# Nanobody variants against Lacipirellula parvula phosphomannomutase

The target is phosphomannomutase from Lacipirellula parvula, possibly a single domain of it.

Target sequence: MNAAVATYSVPRTFAELPYTHSWLQICQHAERLGRAEITEFDTNLEGTWLRFECDGYQFSVGECGSRVQLTVNDSDCRAELLVEVTEHFAALLAPHMRHC

Starting nanobody, numbered sequentially along the chain: QVQLVESGGGLVQAGDSLTLSCAASGRTFNTLQMGWFRQHPGKEREFVASILWFSGTTYYADSVKGRFTISRDDVKNMVYLQMNSLKPEDTAVYYCAASNGTIRGDRPRGKAYWGQGTQVTVSS

The two are predicted to dock like this:
């Protein structure tokens, strides 16, 4: 029996995107990711954040300066899922995204 | 913080219609997901319907699809449950719920706020 089965999760920022849309639009877009469920949307003096669960992993969208950061709670999350999530949110920003 | 008050419950006959209302007050109503749950005597609270604020998407338990309709009025801070073709098995205490996460299953995913409940009794 492995006593460390209560998983050790290391959050990982895997993308940054331009913050050019309202949080309403960002949340609406997260709901359109059909396997996702929002687990928290909130705001305080430190900022605004959105958390959602997808395929058993917890993701966060948070303000960082003039950009938003995409973070996943487990560094072992497969790269294909990270790309899918990144591309999903990048589609919201496509008219404003230039090649970076 | 957020207070929810349900109204519109009562005793009706099978086949009748009834509209439940939920008045929401407190901070930021328009950033909360809203839904209805019900509790049959001796059972756990179960999901009935929800309306997602951000997308406007509605979800229904299979047992009420086609008969119940959820809607919201953000000007009045109200959420409604129109219940048509009521059956005796719809007898329950109905609860309005709000959450800062998705309501689509047996429990809200985020922090949840609940009303006091309103009794609906459907006699055969």
């Amino acid at each position: 029996m492995n006593a460390a089965v209560a998983t050790y999760s290391v959050p990982r920022t895997f993308a940054e995107l331009p913050y050019t849309h309202s949080w309403l639009q960002i949340c609406q877009h997260a709901e359109r990711l059909g396997r996702a469920e929002i687990t928290e949307f909130d705001t305080n003096l430190e900022g605004t954040w959105l958390r959602f669960e997808c395929d058993g992993y917890q993701f966060s969208v948070g303000e960082c300066g003039s950009r938003v950061q995409l973070t996943v709670n487990d560094s072992d999350c497969r790269a294909e899922l990270l790309v899918e999530v990144t591309e999903h949110f990048a589609a919201l920003l496509a008219p404003h995204m230039r090649h970076c | 913080q957020v207070q929810l008050v349900e109204s519109g419950g009562g005793l009706v006959q099978a086949g009748d219609s009834l509209t439940l209302s939920c008045a929401a007050s407190g901070r930021t109503f328009n950033t909360l997901q809203m839904g209805w749950f019900r509790q049959h005597p001796g059972k756990e609270r179960e999901f009935v319907a929800s309306i997602l604020w951000f997308s406007g998407t509605t979800y229904y338990a299979d047992s009420v699809k086609g008969r119940f309709t959820i809607s919201r009025d953000d000007v009045k801070n109200m959420v409604y449950l129109q219940m048509n073709s009521l059956k005796p098995e719809d007898t329950a205490v109905y609860y309005c719920a709000a959450s800062n996460g998705t309501i689509r299953g047996d429990r809200p995913r985020g922090k949840a706020y609940w009303g006091q409940g309103t009794q609906v009794t459907v006699s055969s």

All structures and effects on binding described here come from computation, not from experiment.

## 1. Arg109His

With Arg109His introduced, predicted affinity falls sharply from that of the starting design, our first reference. In the reference, CDR3's Arg109 lies against the target's Glu37 and Thr39 and forms salt bridges with its Glu37 and Glu53. The variant has no reliable pose, probably because histidine is too short and too weakly basic to serve this acidic patch.

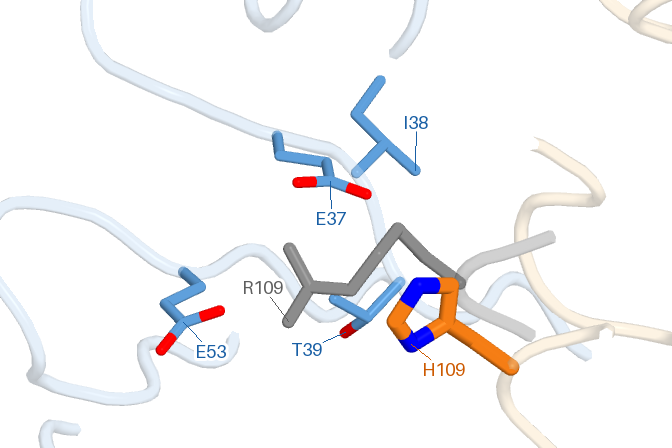
Arg109His beside target Glu37, Thr39 and Glu53, with the old side chain gray, the new one orange and target residues blue. Here and below, any dashes link polar atoms that lie close in one sampled model; only those that persist from model to model count as bonds in the text.

## 2. Ser55Thr

Once Ser55Thr is introduced, the nanobody becomes a weaker binder in the prediction. Ser55 in CDR2 nestles against Glu31 on the target's helix and hydrogen-bonds to it. Threonine keeps the hydroxyl, yet its binding mode is uncertain, suggesting little room for the extra methyl.

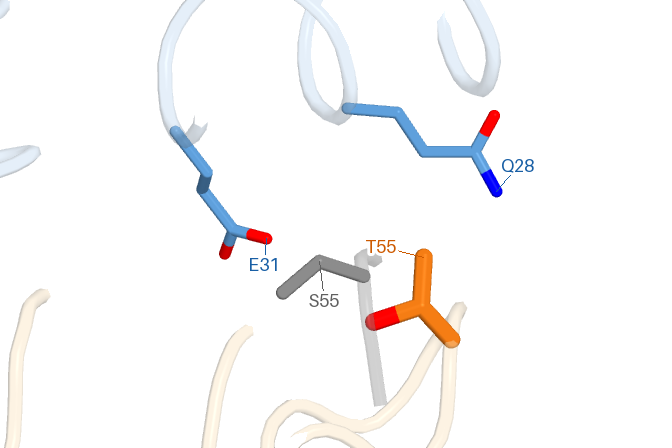
Ser55Thr near target Gln28 and Glu31, overlaid on the earlier pose.

## 3. Asn100Gly

Given Asn100Gly, the variant is expected to fall far short of the reference. CDR3's Asn100 rests on target Glu40 and hydrogen-bonds to the backbone of target Phe41 through both main chain and side chain. Glycine removes the side-chain amide and may loosen the loop, and no dependable pose emerges.

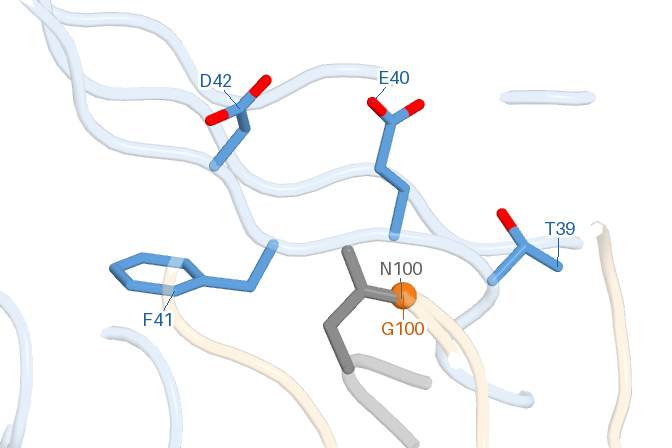
Asn100Gly beside target Glu40, Phe41 and Asp42.

## 4. Leu52Phe/Asn100Ser/Gly101Leu/Arg109Phe

If the binder undergoes Leu52Phe/Asn100Ser/Gly101Leu/Arg109Phe, the complex is predicted to form much less readily. The swaps enlarge Leu52, which leans on target Glu31, and Gly101, which skims the target's strand, while removing the Asn100 amide and Arg109 charge. The variant cannot be placed reliably, and no single swap can be blamed.

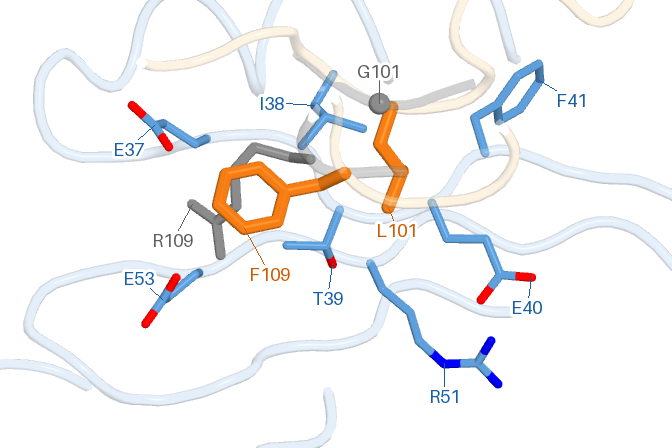
Gly101Leu/Arg109Phe near target Glu37, Thr39, Glu40 and Glu53, overlaid on the earlier pose.

## 5. Thr31Arg/Phe54Ala/Ser55Arg/Gly101Ala

The binder bearing Thr31Arg/Phe54Ala/Ser55Arg/Gly101Ala badly underperforms the reference in the model. In the reference, binder Thr31 touches target Phe41, and binder Phe54 sits among the target's Leu24, Cys27, Gln28, Glu31, Ile38 and Phe41. Losing that ring or crowding position 55 could explain the unresolved pose, but the effects are inseparable.

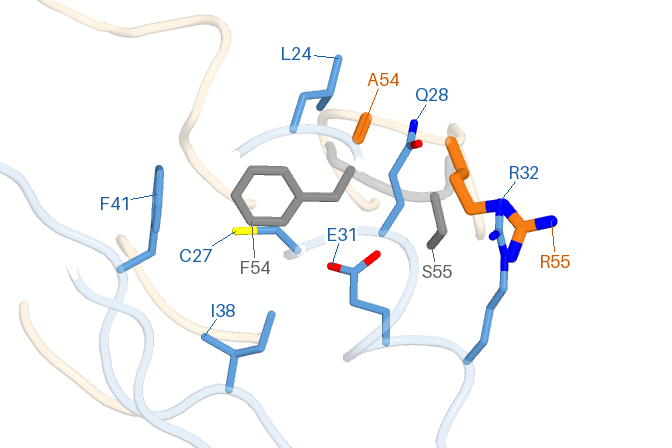
Phe54Ala/Ser55Arg near target Leu24, Cys27, Gln28, Glu31 and Phe41, overlaid on the earlier pose.

## 6. Asn100Ser

The Asn100Ser variant's predicted binding is judged far worse than the reference's, and its pose is uncertain. Serine is polar but shorter, and probably cannot reproduce the amide's bond to the backbone of target Phe41.

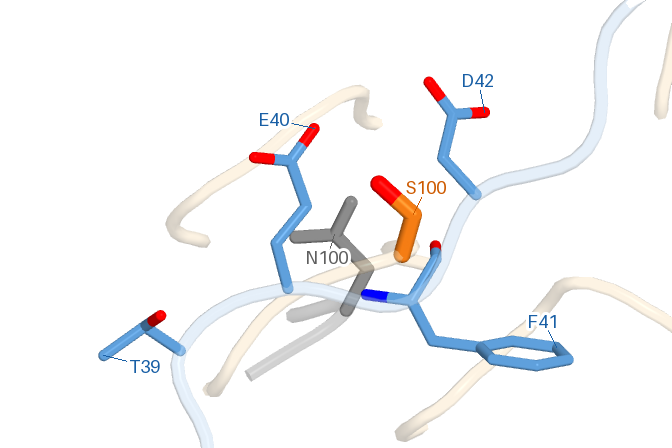
Asn100Ser beside target Glu40, Phe41 and Asp42.

## 7. Ser55Val/Thr102Tyr/Arg104Gly/Arg109Tyr

With Ser55Val/Thr102Tyr/Arg104Gly/Arg109Tyr introduced, computed affinity drops steeply. In the reference's CDR3, Thr102 hydrogen-bonds to the backbone of target Ile38, and Arg104 rests on target Glu37. The variant gives up both small hydroxyl side chains and both arginines, any of which might account for its lack of a credible pose.

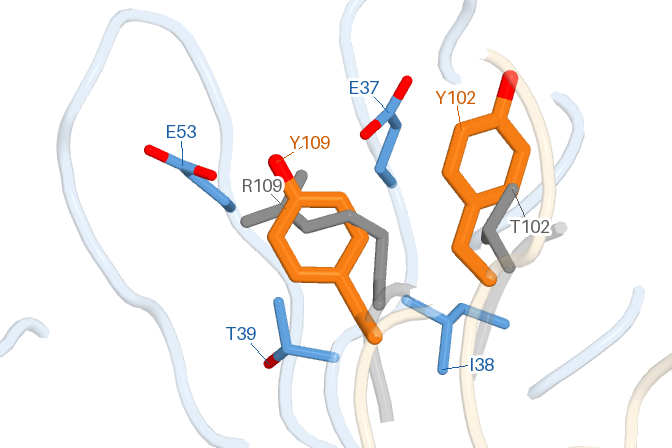
Thr102Tyr/Arg109Tyr near target Glu37, Ile38, Thr39 and Glu53, overlaid on the earlier pose.

## 8. Arg104Asn

Once Arg104Asn is introduced, the nanobody is predicted to be a much weaker binder. Arg104 lies against target Glu37 without a salt bridge, and the asparagine variant finds no settled pose. Length or charge may help in this design, though so modest a contact hardly explains the loss.

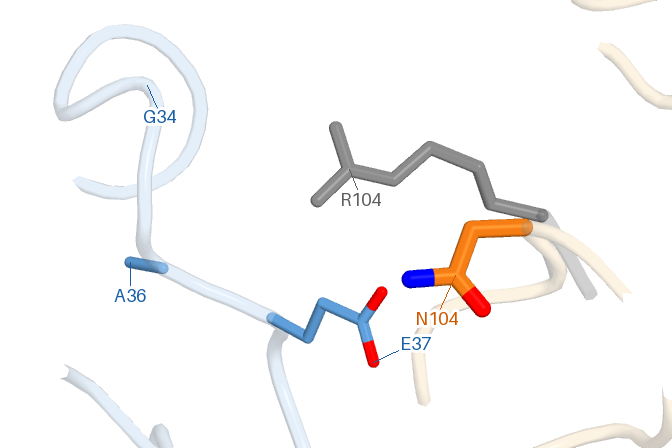
Arg104Asn near target Ala36 and Glu37, overlaid on the earlier pose.

## 9. Arg27Tyr/Asn100Lys/Gly101Pro/Gly110Thr

Given Arg27Tyr/Asn100Lys/Gly101Pro/Gly110Thr, the variant is expected to trail the reference widely. It removes the salt bridge from CDR1's Arg27 to target Asp42, the Asn100 amide, and two CDR3 glycines that graze the target's strand. Proline may also distort the loop, but with no trustworthy pose the cause stays open.

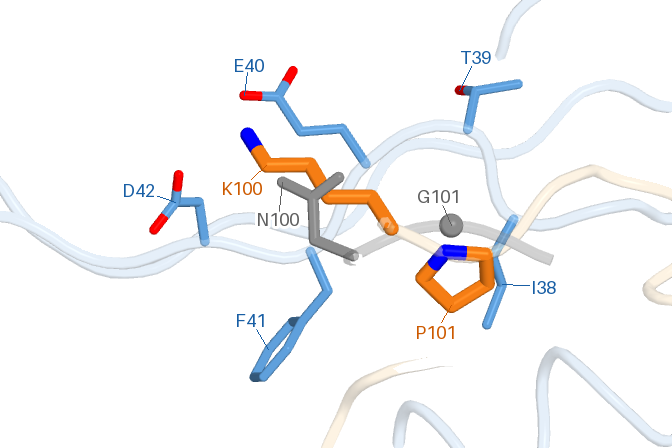
Asn100Lys/Gly101Pro near target Thr39, Glu40 and Phe41, overlaid on the earlier pose.

## 10. Phe54Tyr

If the binder undergoes Phe54Tyr, the modelled complex forms more readily, and this variant becomes the reference. The ring keeps its packing on the target's Cys27, Gln28, Glu31 and Ile38 and its backbone hydrogen bond to Gln28, but leaves Leu24 and Phe41.

Binder Asn100 gains a hydrogen bond to target Asp42, while binder Gln33, Leu52 and Ser55 each give up an interaction with target Glu31. The new hydroxyl has no evident partner, so the benefit may come from the interface settling differently.

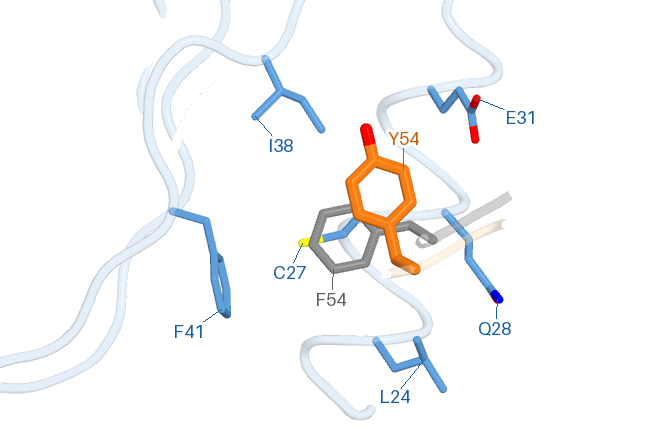
Phe54Tyr among target Leu24, Cys27, Gln28, Glu31, Ile38 and Phe41.

## 11. Lys111Arg

The binder bearing Lys111Arg is predicted to perform like the reference, and the swap is not kept. Neither side chain at this CDR3 position makes lasting contact with the target, and the charge is unchanged.

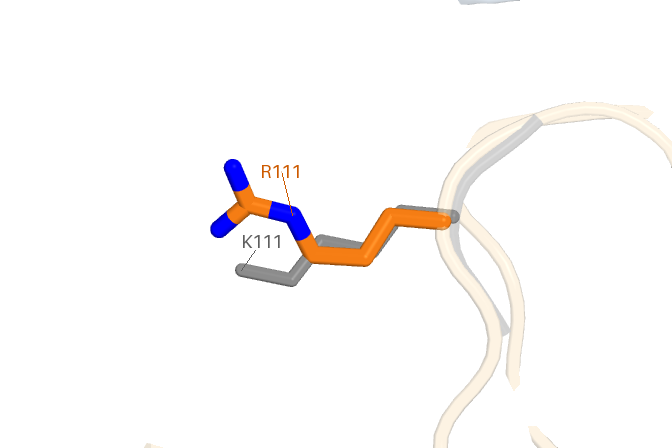
Lys111Arg, with no target residue near enough to draw.

## 12. Asn100Tyr

The Asn100Tyr variant's computed binding is judged far worse. Asn100 now engages the target's Glu40, Phe41 and Asp42, whereas tyrosine yields no convincing pose. With smaller and larger replacements both faring poorly, the site seems to need asparagine's particular reach and hydrogen bonding.

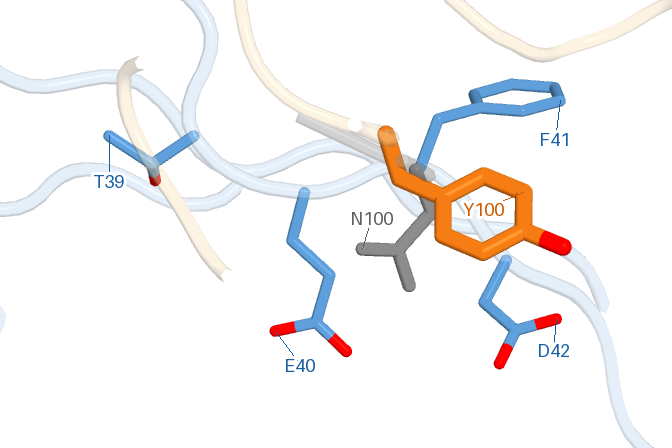
Asn100Tyr beside target Glu40, Phe41 and Asp42.

## 13. Leu52Tyr

With Leu52Tyr introduced, predicted affinity falls a long way, and the swap is set aside. Leucine and tyrosine at this CDR2 position both only brush target Glu31, so the contacts do not explain the drop.

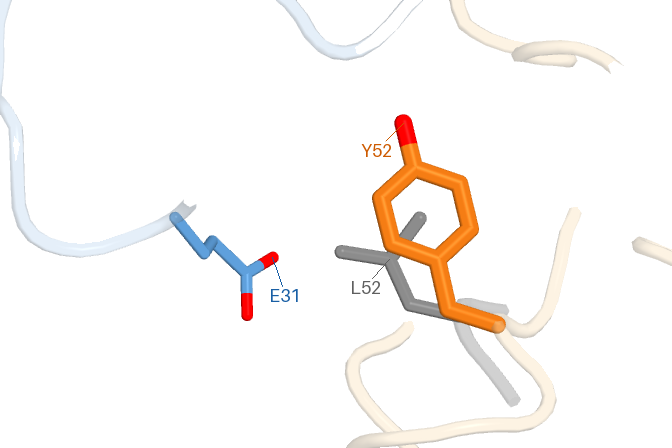
Leu52Tyr beside target Glu31.

## 14. Leu32Ile

Once Leu32Ile is introduced, the nanobody becomes a weaker binder in the model, so the reference stands. CDR1's Leu32 has no persistent contact, whereas Ile32 reaches the target's hydrophobic Cys27, Ile38 and Phe41. Binder Phe29 also meets target Thr43, and binder Asn30 packs and hydrogen-bonds with target Phe41.

In exchange, binder Thr31 leaves target Phe41, and binder Trp53 leaves target Leu24 and Cys27. The rearrangement apparently costs more than it returns.

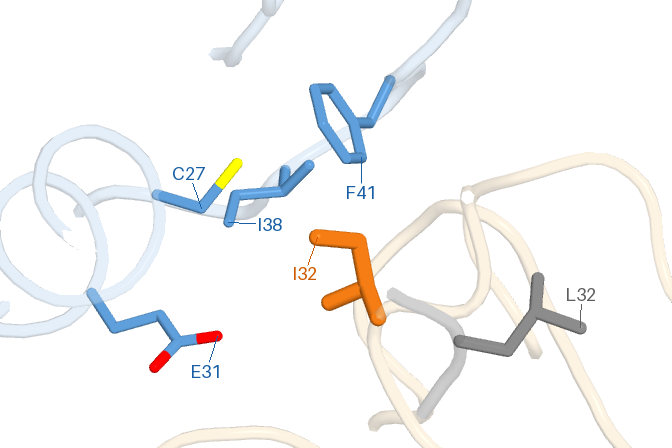
Leu32Ile near target Cys27, Ile38 and Phe41, with the old binder overlaid on the new pose.

## 15. Thr102Ser

Given Thr102Ser, the variant is expected to equal the reference, which stays in place. Serine retains the packing on target Glu37 and the hydrogen bonds to target Ile38's backbone, and adds one to Glu37. Threonine's methyl appears dispensable.

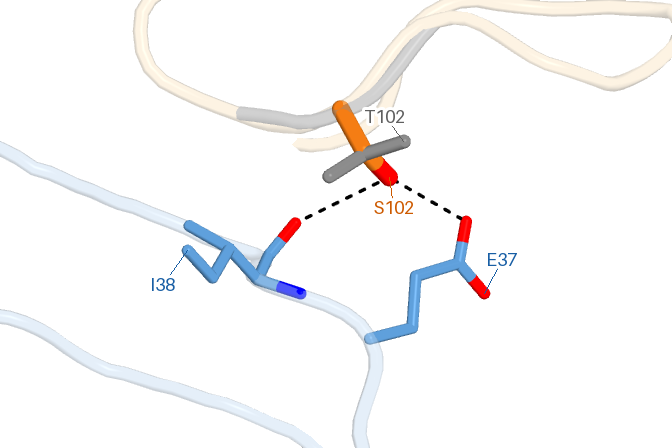
Thr102Ser beside target Glu37 and Ile38.

## 16. Leu32Ile/Leu52Tyr/Thr102Ser/Arg104His

If the binder undergoes Leu32Ile/Leu52Tyr/Thr102Ser/Arg104His, the complex is predicted to form more readily, and all four swaps enter the reference. The pose shifts. Ile32 and Ser102 make the contacts they make as single swaps, but Tyr52 now presses on target Glu31 and Ile38 and hydrogen-bonds to the Ile38 backbone. His104 makes no stable contact, where arginine was only grazing target Glu37.

Binder Asn30 picks up target Phe41 and Asp42, and Tyr54 reaches target Leu24, while binder Thr31 and Trp53 lose their packing. No swap can take sole credit. Since Ile32 and Tyr52 each hurt alone, the gain probably depends on the combination, perhaps because the shift brings tyrosine within reach of the strand.

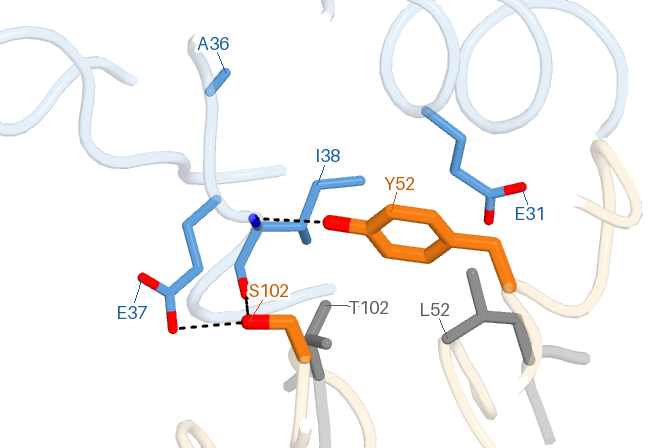
Thr102Ser/Leu52Tyr beside target Glu31, Glu37 and Ile38.

## 17. Gly101Phe

The binder bearing Gly101Phe greatly underperforms the reference in the prediction. Glycine skims the target's Ile38, Thr39 and Glu40, whereas phenylalanine lies on Glu40. Binder Phe29 and His104 gain packing on target Phe41 and Glu37 respectively, but Ile32 loses target Cys27 and Tyr54 loses target Glu31. Bulk here seems to lever the binder off the helix.

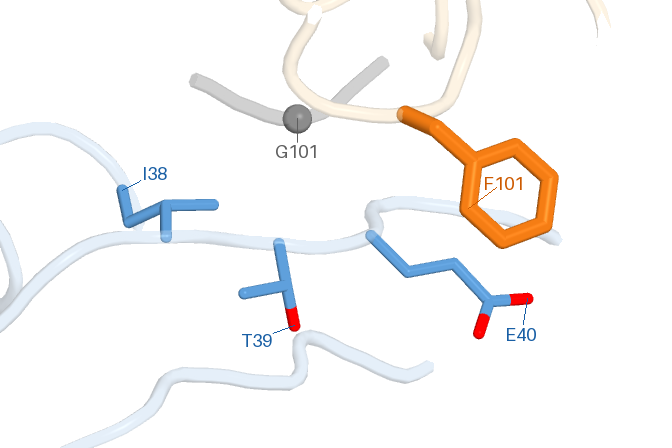
Gly101Phe beside target Ile38, Thr39 and Glu40.

## 18. Ile32Leu/Tyr52Leu/Tyr54Phe/Ser102Thr

The Ile32Leu/Tyr52Leu/Tyr54Phe/Ser102Thr variant's predicted binding is judged far worse, with no secure pose. It undoes the residues that grip the target's Cys27, Glu31, Ile38 and Phe41, leaving the starting sequence with only Arg104His. Histidine is evidently insufficient alone, and losing Arg104 may be tolerable only alongside the other swaps.

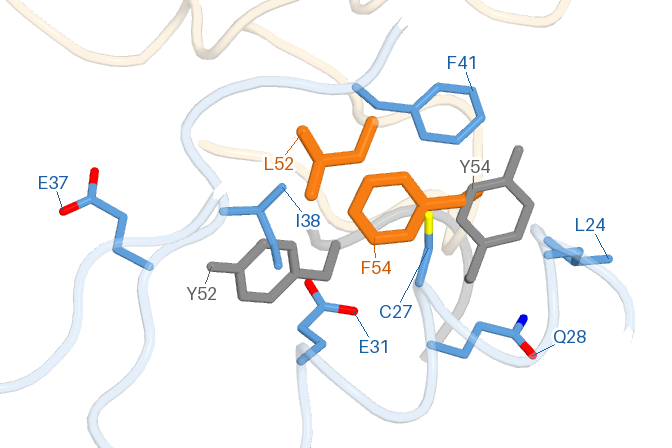
Tyr54Phe/Tyr52Leu among target Leu24, Cys27, Gln28, Glu31 and Ile38.

## 19. Ile32Phe/Tyr52Leu/Tyr54Val/Asn100Trp

With Ile32Phe/Tyr52Leu/Tyr54Val/Asn100Trp introduced, computed affinity falls heavily. Both tyrosines leave the target's helix, and large rings replace Ile32 and Asn100, which meet target Phe41. Lost packing, lost hydrogen bonds and crowding could all contribute to the indeterminate pose.

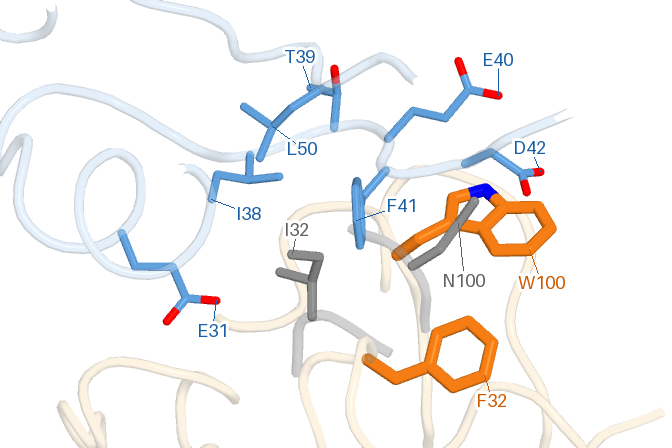
Asn100Trp/Ile32Phe near target Ile38, Glu40 and Phe41, overlaid on the earlier pose.

## The resulting design

The best design is variant 16, carrying Leu32Ile/Leu52Tyr/Phe54Tyr/Thr102Ser/Arg104His. It is predicted to bind far better than the start, with moderate confidence in the modelled interface.

Final sequence: QVQLVESGGGLVQAGDSLTLSCAASGRTFNTIQMGWFRQHPGKEREFVASIYWYSGTTYYADSVKGRFTISRDDVKNMVYLQMNSLKPEDTAVYYCAASNGSIHGDRPRGKAYWGQGTQVTVSS

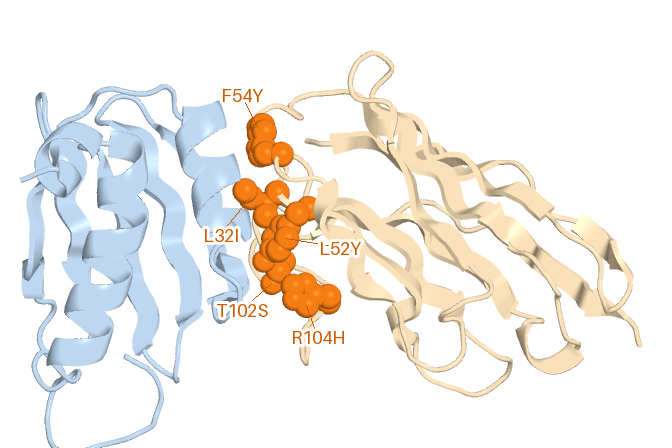
The whole final complex, with the target pale blue, the binder pale orange and side chains that differ from the start as orange spheres.

## What this target wants

The predictions favor a binder that spans the target's helix and neighboring strand. On the helix, they favor an aromatic at binder position 54, preferably tyrosine, against target Leu24, Cys27, Gln28 and Glu31, with serine at 55 bonding to Glu31. Binder Ile32 and Tyr52 cover the hydrophobic surface around target Ile38, but are favored only within the combination tested.

Along the strand, they favor asparagine at binder position 100 for the backbone of target Phe41, serine or threonine at 102 for that of target Ile38, and arginine at 109 for target Glu37 and Glu53.

They disfavor replacing binder Asn100 or Arg109, adding bulk at 101, branching at 55, and removing Arg104 from the starting design on its own. Added contacts do not guarantee better predicted binding, and a swap that hurts alone may still belong in a favorable combination.